# Nanobody substitutions at an interface with CcmA

The target is CcmA from Bacteroidota, an integral membrane protein involved in cell shape determination.

Target sequence: MAKEVVANTGAMYNALTNGSKIVGKIFADSDFRIDGDVEGTITCNGKVVIGQKGFLKGSISCVNAEIVGTVEGDIVVTETLSLRSTAVIKGEVKTKVLMVEPNAVFNGTCSMKEDELSLSASE

Starting nanobody, numbered sequentially like the target: QLQLVESGGGLVQAGGSMRLSCAASGSEILSASGWHRQAPGKQRELVAAIGYIRIKYDDSVKGRFTISRDNTKNTVYLQMNSLKVEDTAVYYCARASFKSRGDWAYWGQGTQVTVSS

Co-folded model of the target and the binder:
């Protein structure tokens, strides 16, 4: 019995399937699932999912993210970043909330506190 | 090489409203953004900043100004309401780099805001 793991009605998310590759910039207002390769940047006003076969080299800016596959680069998530047990992250992460499952690999840094911004004019 | 372009400035009567926009060109990961202003003979001062988590306002503008952003357009906005003559200044947008430690790395050329009584 094959159960439908994701009950999406084909409606309101974007997907890059395994075997596809994008080199460049992705801008999306809707959720975006990556099961292929991306070299470049993803900017999303919603949730980004890097599937187990998904690979990103570059950067992610989004509201929420779930990493099952591999990211090499920098990640900004304004709410929650979840690293699942097969995740491999190499790079710098800035997020409000970080959730990490056992066995996830994270080689880098995470900041959940913003640096104080300068109040002085720069010259 | 991130470039910032301000727009939306001009002349407005006291009590009025104005919205400034700061469009960034170039591909850059989300970073903290801010608006500064400089009145004649004064030092440049931070007006509002929007980071990854927090928004910060100078006390003189709280309740009147609202900073916001649209990440897919790489644009930051400053909505200015209940304007006062004291708000007259050149307004600059600025952006921190992703790796910076709270310093502003990129600056626009500025847009004049003039509030008449």
């Amino acid at each position: 019995m094959a159960k439908e793991v994701v009950a999406n009605t084909g409606a309101m998310y974007n997907a890059l399937t395994n075997g596809s590759k994008i080199v460049g910039k992705i801008f999306a207002d809707s959720d975006f699932r990556i099961d292929g390769d991306v070299e470049g940047t993803i900017t999303c006003n919603g949730k980004v999912v890097i599937g187990q076969k998904g690979f990103l080299k570059g950067s992610i800016s989004c509201v929420n993210a779930e990493i099952v596959g591999t990211v090499e680069g920098d990640i900004v998530v304004t709410e929650t970043l979840s690293l699942r047990s097969t995740a491999v992250i190499k790079g710098e992460v800035k997020t409000k909330v970080l959730m990490v499952e056992p066995n996830a690999v994270f080689n880098g840094t995470c900041s959940m506190k913003e640096d104080e911004l300068s109040l002085s004019a720069s010259e | 090489q991130l470039q910032l372009v301000e727009s939306g400035g001009g002349l407005v009567q006291a009590g009025g409203s104005m919205r400034l926009s700061c469009a960034a060109s170039g591909s850059e990961i989300l970073s903290a953004s801010g608006w500064h202003r400089q009145a004649p003979g004064k030092q440049r001062e931070l007006v509002a900043a929007i980071g990854y988590i927090r928004i910060k306002y100078d006390d003189s503008v709280k309740g009147r100004f609202t900073i916001s952003r649209d990440n897919t357009k790489n644009t930051v906005y400053l909505q200015m309401n209940s304007l006062k003559v004291e708000d007259t200044a050149v307004y600059y947008c600025a952006r921190a780099s992703f790796k910076s430690r709270g310093d502003w790395a990129y600056w626009g050329q500025g847009t004049q805001v003039t509030v008449s009584s």

All structures and binding changes described here are computed predictions, not laboratory measurements.

## Trial 1: leucine 30 to aspartate, tyrosine 52 to isoleucine

Set against the starting design, this variant is predicted to be a far weaker binder. Originally, binder Leu30 and Tyr52 both rest against target Val76, and Tyr52 also hydrogen-bonds to target Lys94. The variant cannot be placed reliably, but a charge beside valine and the loss of an aromatic ring are both plausible costs.

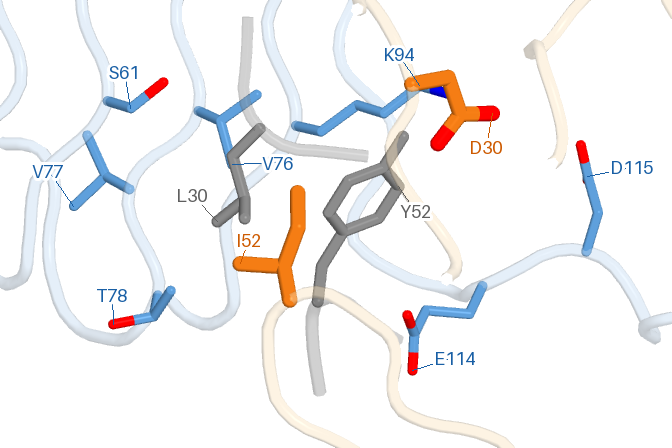
Leucine 30 to aspartate and tyrosine 52 to isoleucine, overlaid on the earlier pose, with old side chains gray, new ones orange and target residues, including Val76 and Lys94, blue. Throughout, dashed lines are the polar contacts of just the one model drawn; the text goes by what most predictions agree on, which may be fewer bonds.

## Trial 2: tyrosine 52 to arginine, tryptophan 104 to methionine

With these substitutions, the nanobody is expected to bind worse, and its pose is uncertain. Arginine would bring positive charge near target Lys94. Methionine removes the ring of binder Trp104, a residue that lies against target Leu117 and hydrogen-bonds to the backbone of target Ser118. Either change could be responsible.

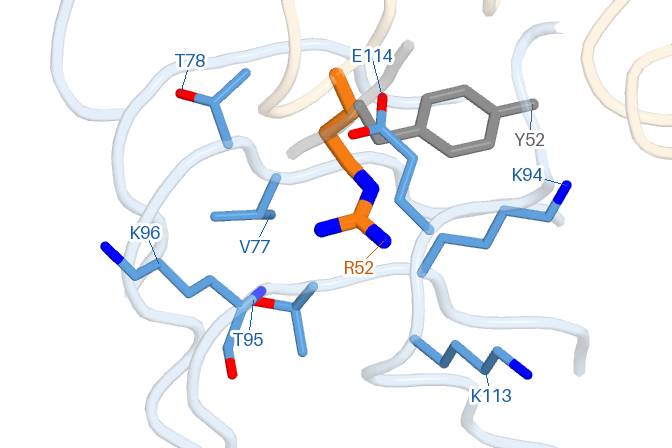
Tyrosine 52 to arginine, near target Lys94, Lys96 and Glu114.

## Trial 3: tyrosine 52 to isoleucine, isoleucine 53 to valine

Predicted binding deteriorates sharply from the starting design. Both binder residues lie in CDR2, the second binding loop, and make backbone hydrogen bonds to target Glu114; Ile53 also contacts target Lys96. Smaller side chains may support this loop poorly, though there is no dependable pose to confirm it.

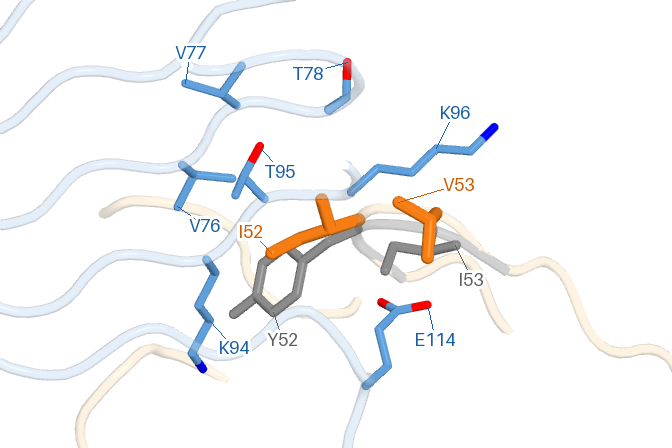
Tyrosine 52 to isoleucine and isoleucine 53 to valine, overlaid on the earlier pose near target Val76, Lys96 and Glu114.

## Trial 4: isoleucine 53 to tyrosine, arginine 54 to serine

Introduced into the starting design, this pair greatly boosts predicted binding and gives the best design so far. Binder Tyr53 keeps the contacts with target Lys96 and Glu114, reaches target Thr78 and Thr95, and hydrogen-bonds to the target backbone at Thr95 and Ser111. A broad ring tipped with a hydroxyl seems well suited to this partly polar site.

Binder Ser54, like the arginine before it, hydrogen-bonds to target Glu114, and now also sits snugly against it. The gain cannot be divided between the substitutions.

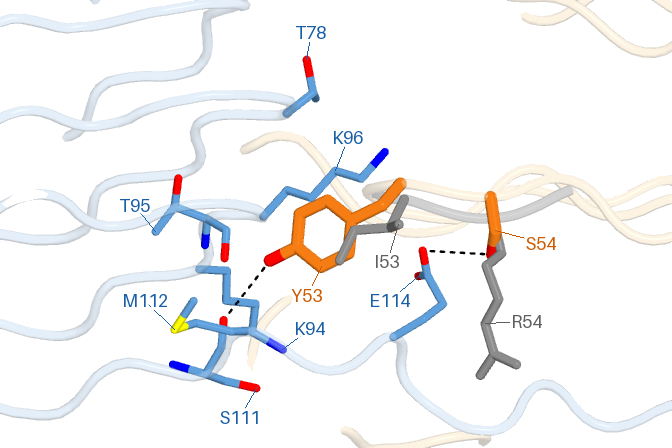
Isoleucine 53 to tyrosine and arginine 54 to serine, with target Thr78, Thr95, Ser111 and Glu114.

## Trial 5: tyrosine 53 to alanine, lysine 56 to leucine

This variant is modelled as a much weaker binder than the best design so far. Binder Ala53 retains only the backbone hydrogen bond to target Glu114. Binder Leu56 settles against target Leu119, which the lysine only grazes, but this apparently cannot offset losing the ring and its hydroxyl.

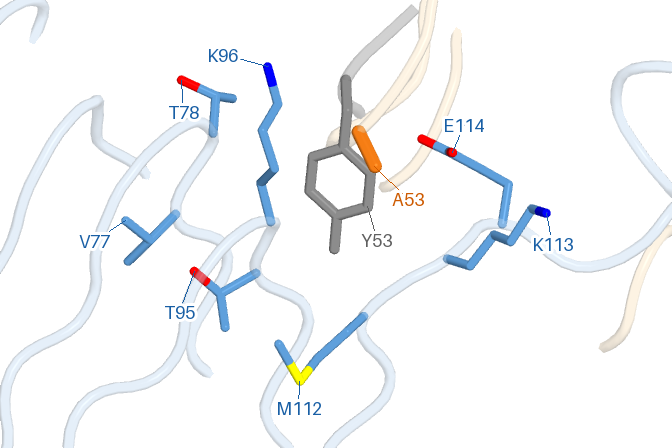
Tyrosine 53 to alanine, with target Thr78, Thr95 and Glu114.

## Trial 6: tyrosine 53 to glutamate, lysine 56 to valine

With this pair in place, the nanobody is expected to bind far worse, and no reliable arrangement emerges. Binder Lys56 has little contact to lose, which points toward position 53. Glutamate there lacks the ring's surface and may be repelled by target Glu114.

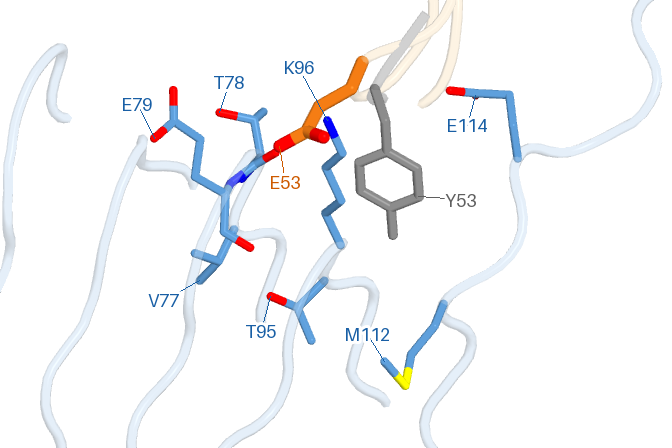
Tyrosine 53 to glutamate, overlaid on the earlier pose near target Glu79, Lys96 and Glu114.

## Trial 7: glycine 26 to asparagine, aspartate 103 to glutamate

Computed binding improves, and both substitutions are carried forward. Neither original residue touches the target steadily. Binder Asn26, in CDR1, now brushes target Lys25, while Glu103, in CDR3, still has no lasting partner. Elsewhere, binder Tyr52 gains a hydrogen bond to target Lys94, and binder Arg44 meets target Glu123. The effect may be indirect, since contacts at the substituted positions do not explain it.

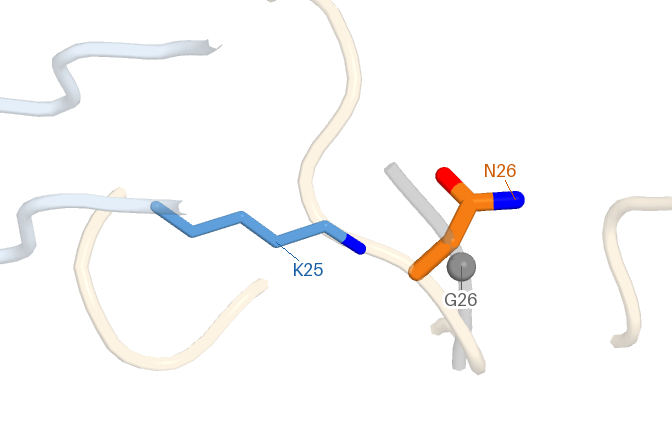
Glycine 26 to asparagine, beside target Lys25.

## Trial 8: leucine 30 to phenylalanine, phenylalanine 98 to glutamate

Swapped into the best design so far, these changes severely impair predicted binding and leave the pose unresolved. Binder Phe98, in CDR3, lies across target Asp74, Val76, Glu92 and Lys94. Glutamate would replace that nonpolar cover with a negative charge among acidic neighbours. The larger binder Phe30 might also crowd target Val76.

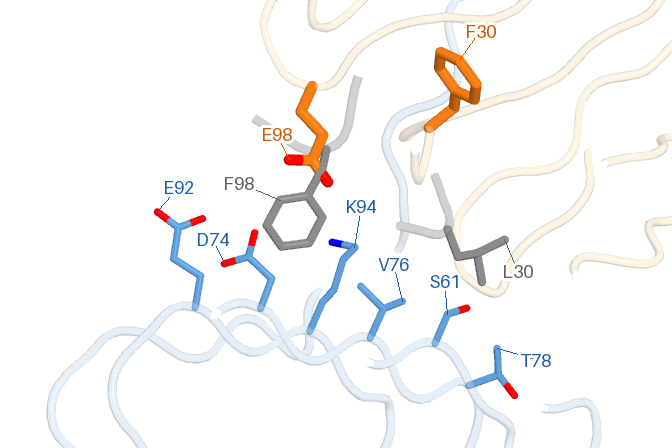
Leucine 30 to phenylalanine and phenylalanine 98 to glutamate, with target Asp74, Val76 and Glu92.

## Trial 9: glutamate 28 to aspartate, tyrosine 52 to isoleucine

This variant is predicted to be a far weaker binder, with no trustworthy placement. Binder Glu28 only skims target Thr41 and Ser59, whereas Tyr52 engages target Val76 and Lys94 closely. Losing the tyrosine is the more obvious cost, although the shorter acid may contribute.

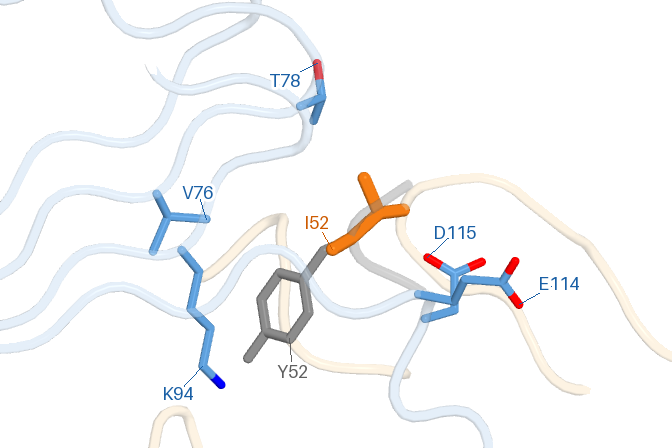
Tyrosine 52 to isoleucine, with target Val76, Lys94 and Glu114.

## Trial 10: glutamate 28 to aspartate, tyrosine 53 to valine

Carrying these substitutions, the nanobody is expected to bind much worse. Binder Asp28 makes firmer contact with target Thr41. Binder Val53, however, reaches only target Lys96 and Glu114, giving up the tyrosine's wider footprint and its hydrogen bonds to target Thr95 and Ser111. Valine appears too short to fill the site, and it has no hydroxyl to offer.

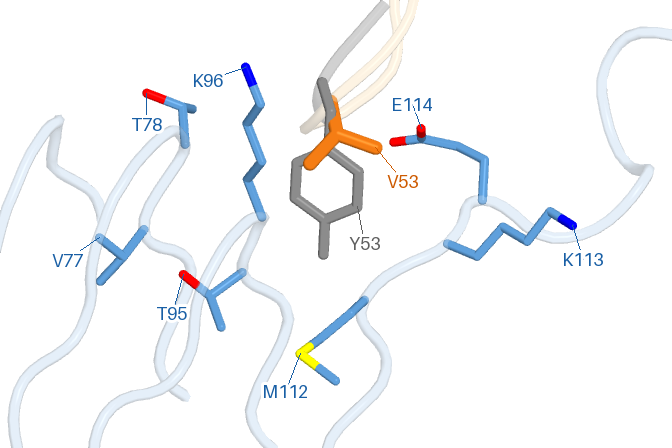
Tyrosine 53 to valine, with target Thr95, Lys96 and Glu114.

## Trial 11: tyrosine 52 to isoleucine, tyrosine 53 to valine

Modelled binding deteriorates relative to the best design so far. Binder Ile52 still touches target Val76 and Lys94 but cannot hydrogen-bond to the lysine, and binder Val53 again has a reduced footprint. The loss is milder than when either substitution accompanies glutamate 28 to aspartate. The contacts do not explain this, a caution against treating effects as additive.

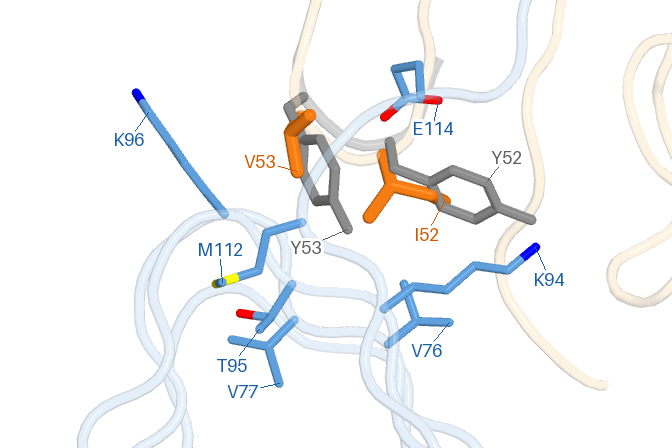
Tyrosine 52 to isoleucine and tyrosine 53 to valine, with target Val76, Lys94 and Lys96.

## Trial 12: glutamate 28 to asparagine, tyrosine 52 to glutamate

Together these changes strongly impair predicted binding, and the complex is poorly defined. Binder position 28 loses a peripheral charge. Binder Glu52 could in principle pair with target Lys94, but it would also lie near the target's nonpolar Val76 and acidic Glu114, probably an unfavorable setting.

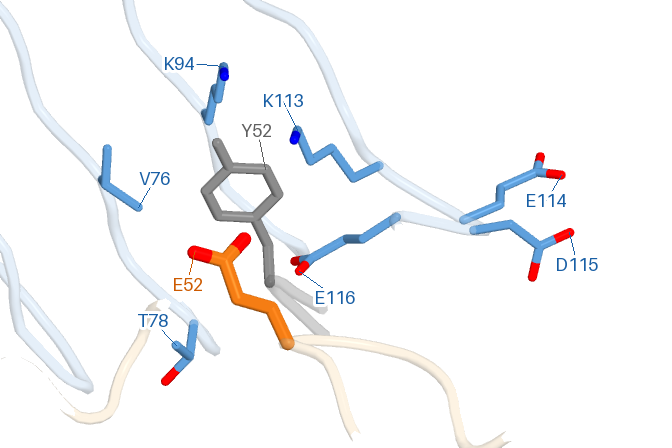
Tyrosine 52 to glutamate, with target Val76, Lys94 and Glu114.

## Trial 13: glycine 51 to histidine, tyrosine 53 to aspartate

Against the best design so far, this variant is computed to be a far weaker binder. Binder Gly51 makes only glancing contact with target Glu114, but histidine may crowd the loop. Binder Asp53 trades the ring for a short acid near that same glutamate. Without a reliable pose, both explanations remain tentative.

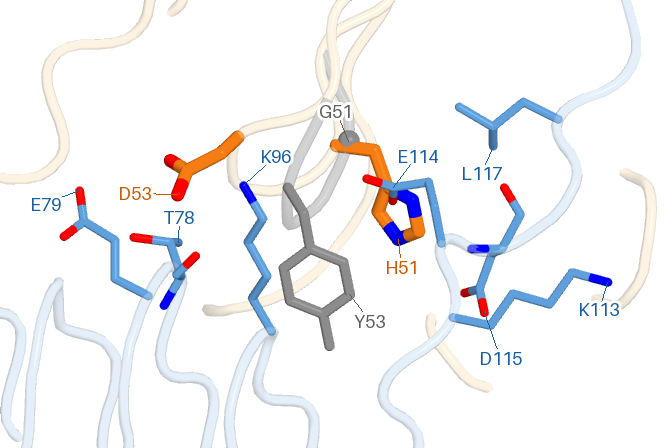
Glycine 51 to histidine and tyrosine 53 to aspartate, overlaid on the earlier pose near target Lys96, Glu114 and Asp115.

## Trial 14: isoleucine 29 to methionine, leucine 30 to tyrosine

With these CDR1 substitutions, the nanobody is expected to bind far worse. Binder Ile29 nestles against target Ser59, Asp74, Ile75 and Val76, while Leu30 touches target Val76 and makes a backbone hydrogen bond to target Ser61. The variant's placement is uncertain, but longer or bulkier side chains may fit these strands poorly.

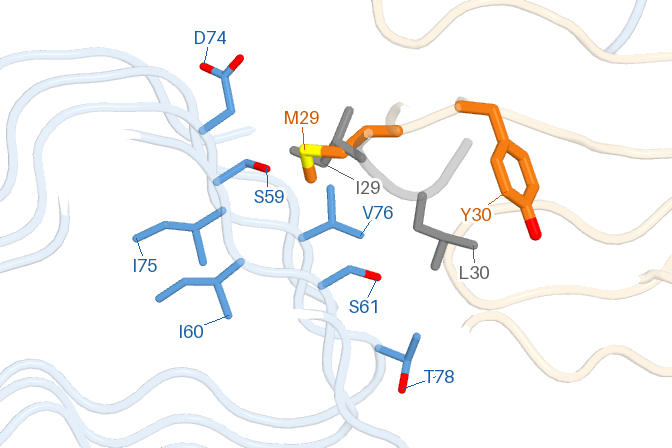
Isoleucine 29 to methionine and leucine 30 to tyrosine, with target Ser59, Ser61, Ile75 and Val76.

## Trial 15: alanine 32 to proline, arginine 101 to lysine

Predicted binding improves, making this the best design so far. Binder Pro32 rests on target Leu117, as alanine does. Binder Arg101 forms a salt bridge with target Asp115, which fades to a light touch with lysine. Binder Trp104 gains a hydrogen bond to the backbone of target Ser118, while binder Tyr52 and Phe98 lose theirs to target Lys94. These exchanges do not clearly explain the gain; proline may stiffen CDR1 in a useful shape.

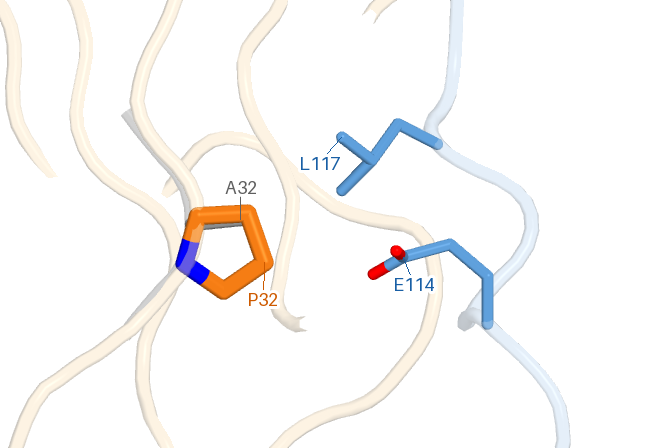
Alanine 32 to proline, with target Glu114 and Leu117.

## Trial 16: proline 32 to asparagine, tyrosine 52 to arginine

Placed in the best design so far, this pair greatly impairs predicted binding. Binder Asn32 keeps contact with target Leu117. Binder Arg52 still meets target Val76 and Lys94 and adds a hydrogen bond to the backbone of target Lys113. Its neighbour Tyr53, however, loses contact with target Thr78 and Lys94, and its hydrogen bond to target Thr95 shifts to Met112. That disturbance, repulsion from target Lys94 or a looser CDR1 could each contribute.

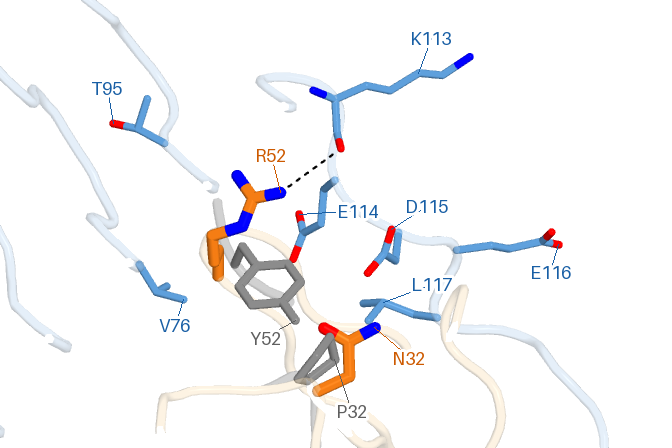
Proline 32 to asparagine and tyrosine 52 to arginine, with target Val76, Lys113 and Leu117.

## The resulting design

The best design overall comes from trial 15 and is predicted to bind far better than the start, with a confidently modelled interface. It combines the substitutions of trials 4, 7 and 15, giving the binder Asn26, Pro32, Tyr53, Ser54, Lys101 and Glu103.

Final sequence: QLQLVESGGGLVQAGGSMRLSCAASNSEILSPSGWHRQAPGKQRELVAAIGYYSIKYDDSVKGRFTISRDNTKNTVYLQMNSLKVEDTAVYYCARASFKSKGEWAYWGQGTQVTVSS

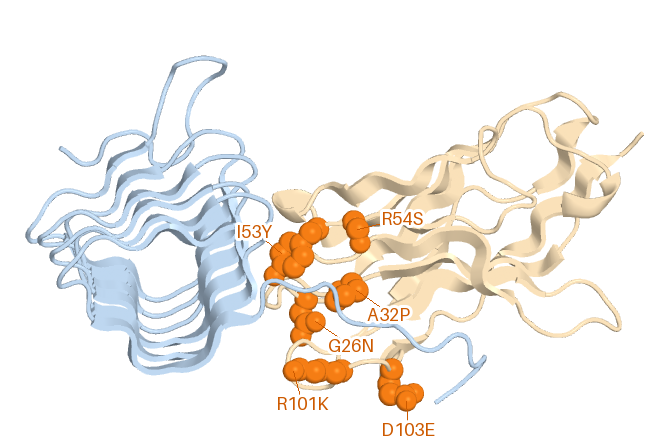
The whole final complex, with the target pale blue, the binder pale orange and side chains that differ from the start as orange spheres.

## What this target wants from a binder

The predictions favor tyrosines at binder positions 52 and 53. Tyr52 covers target Val76 and Lys94, while Tyr53 fills the site around target Thr95 and Lys96 and hydrogen-bonds to the target backbone. A small, polar Ser54 helps this loop hold target Glu114.

Around target Val76, the favored binder residues are branched, nonpolar Ile29 and Leu30 and aromatic Phe98, with positively charged Lys99 pairing with target Asp74 and Glu92. Binder Pro32 and Trp104 supply nonpolar surface for target Leu117.

Because substitutions come in pairs, each single-position preference is an inference. Within that limit, the predictions argue against small or aliphatic residues at binder position 53, isoleucine or arginine at 52, aromatic bulk at 30, and acidic side chains at 30, 52, 53 or 98, even where a target lysine lies nearby.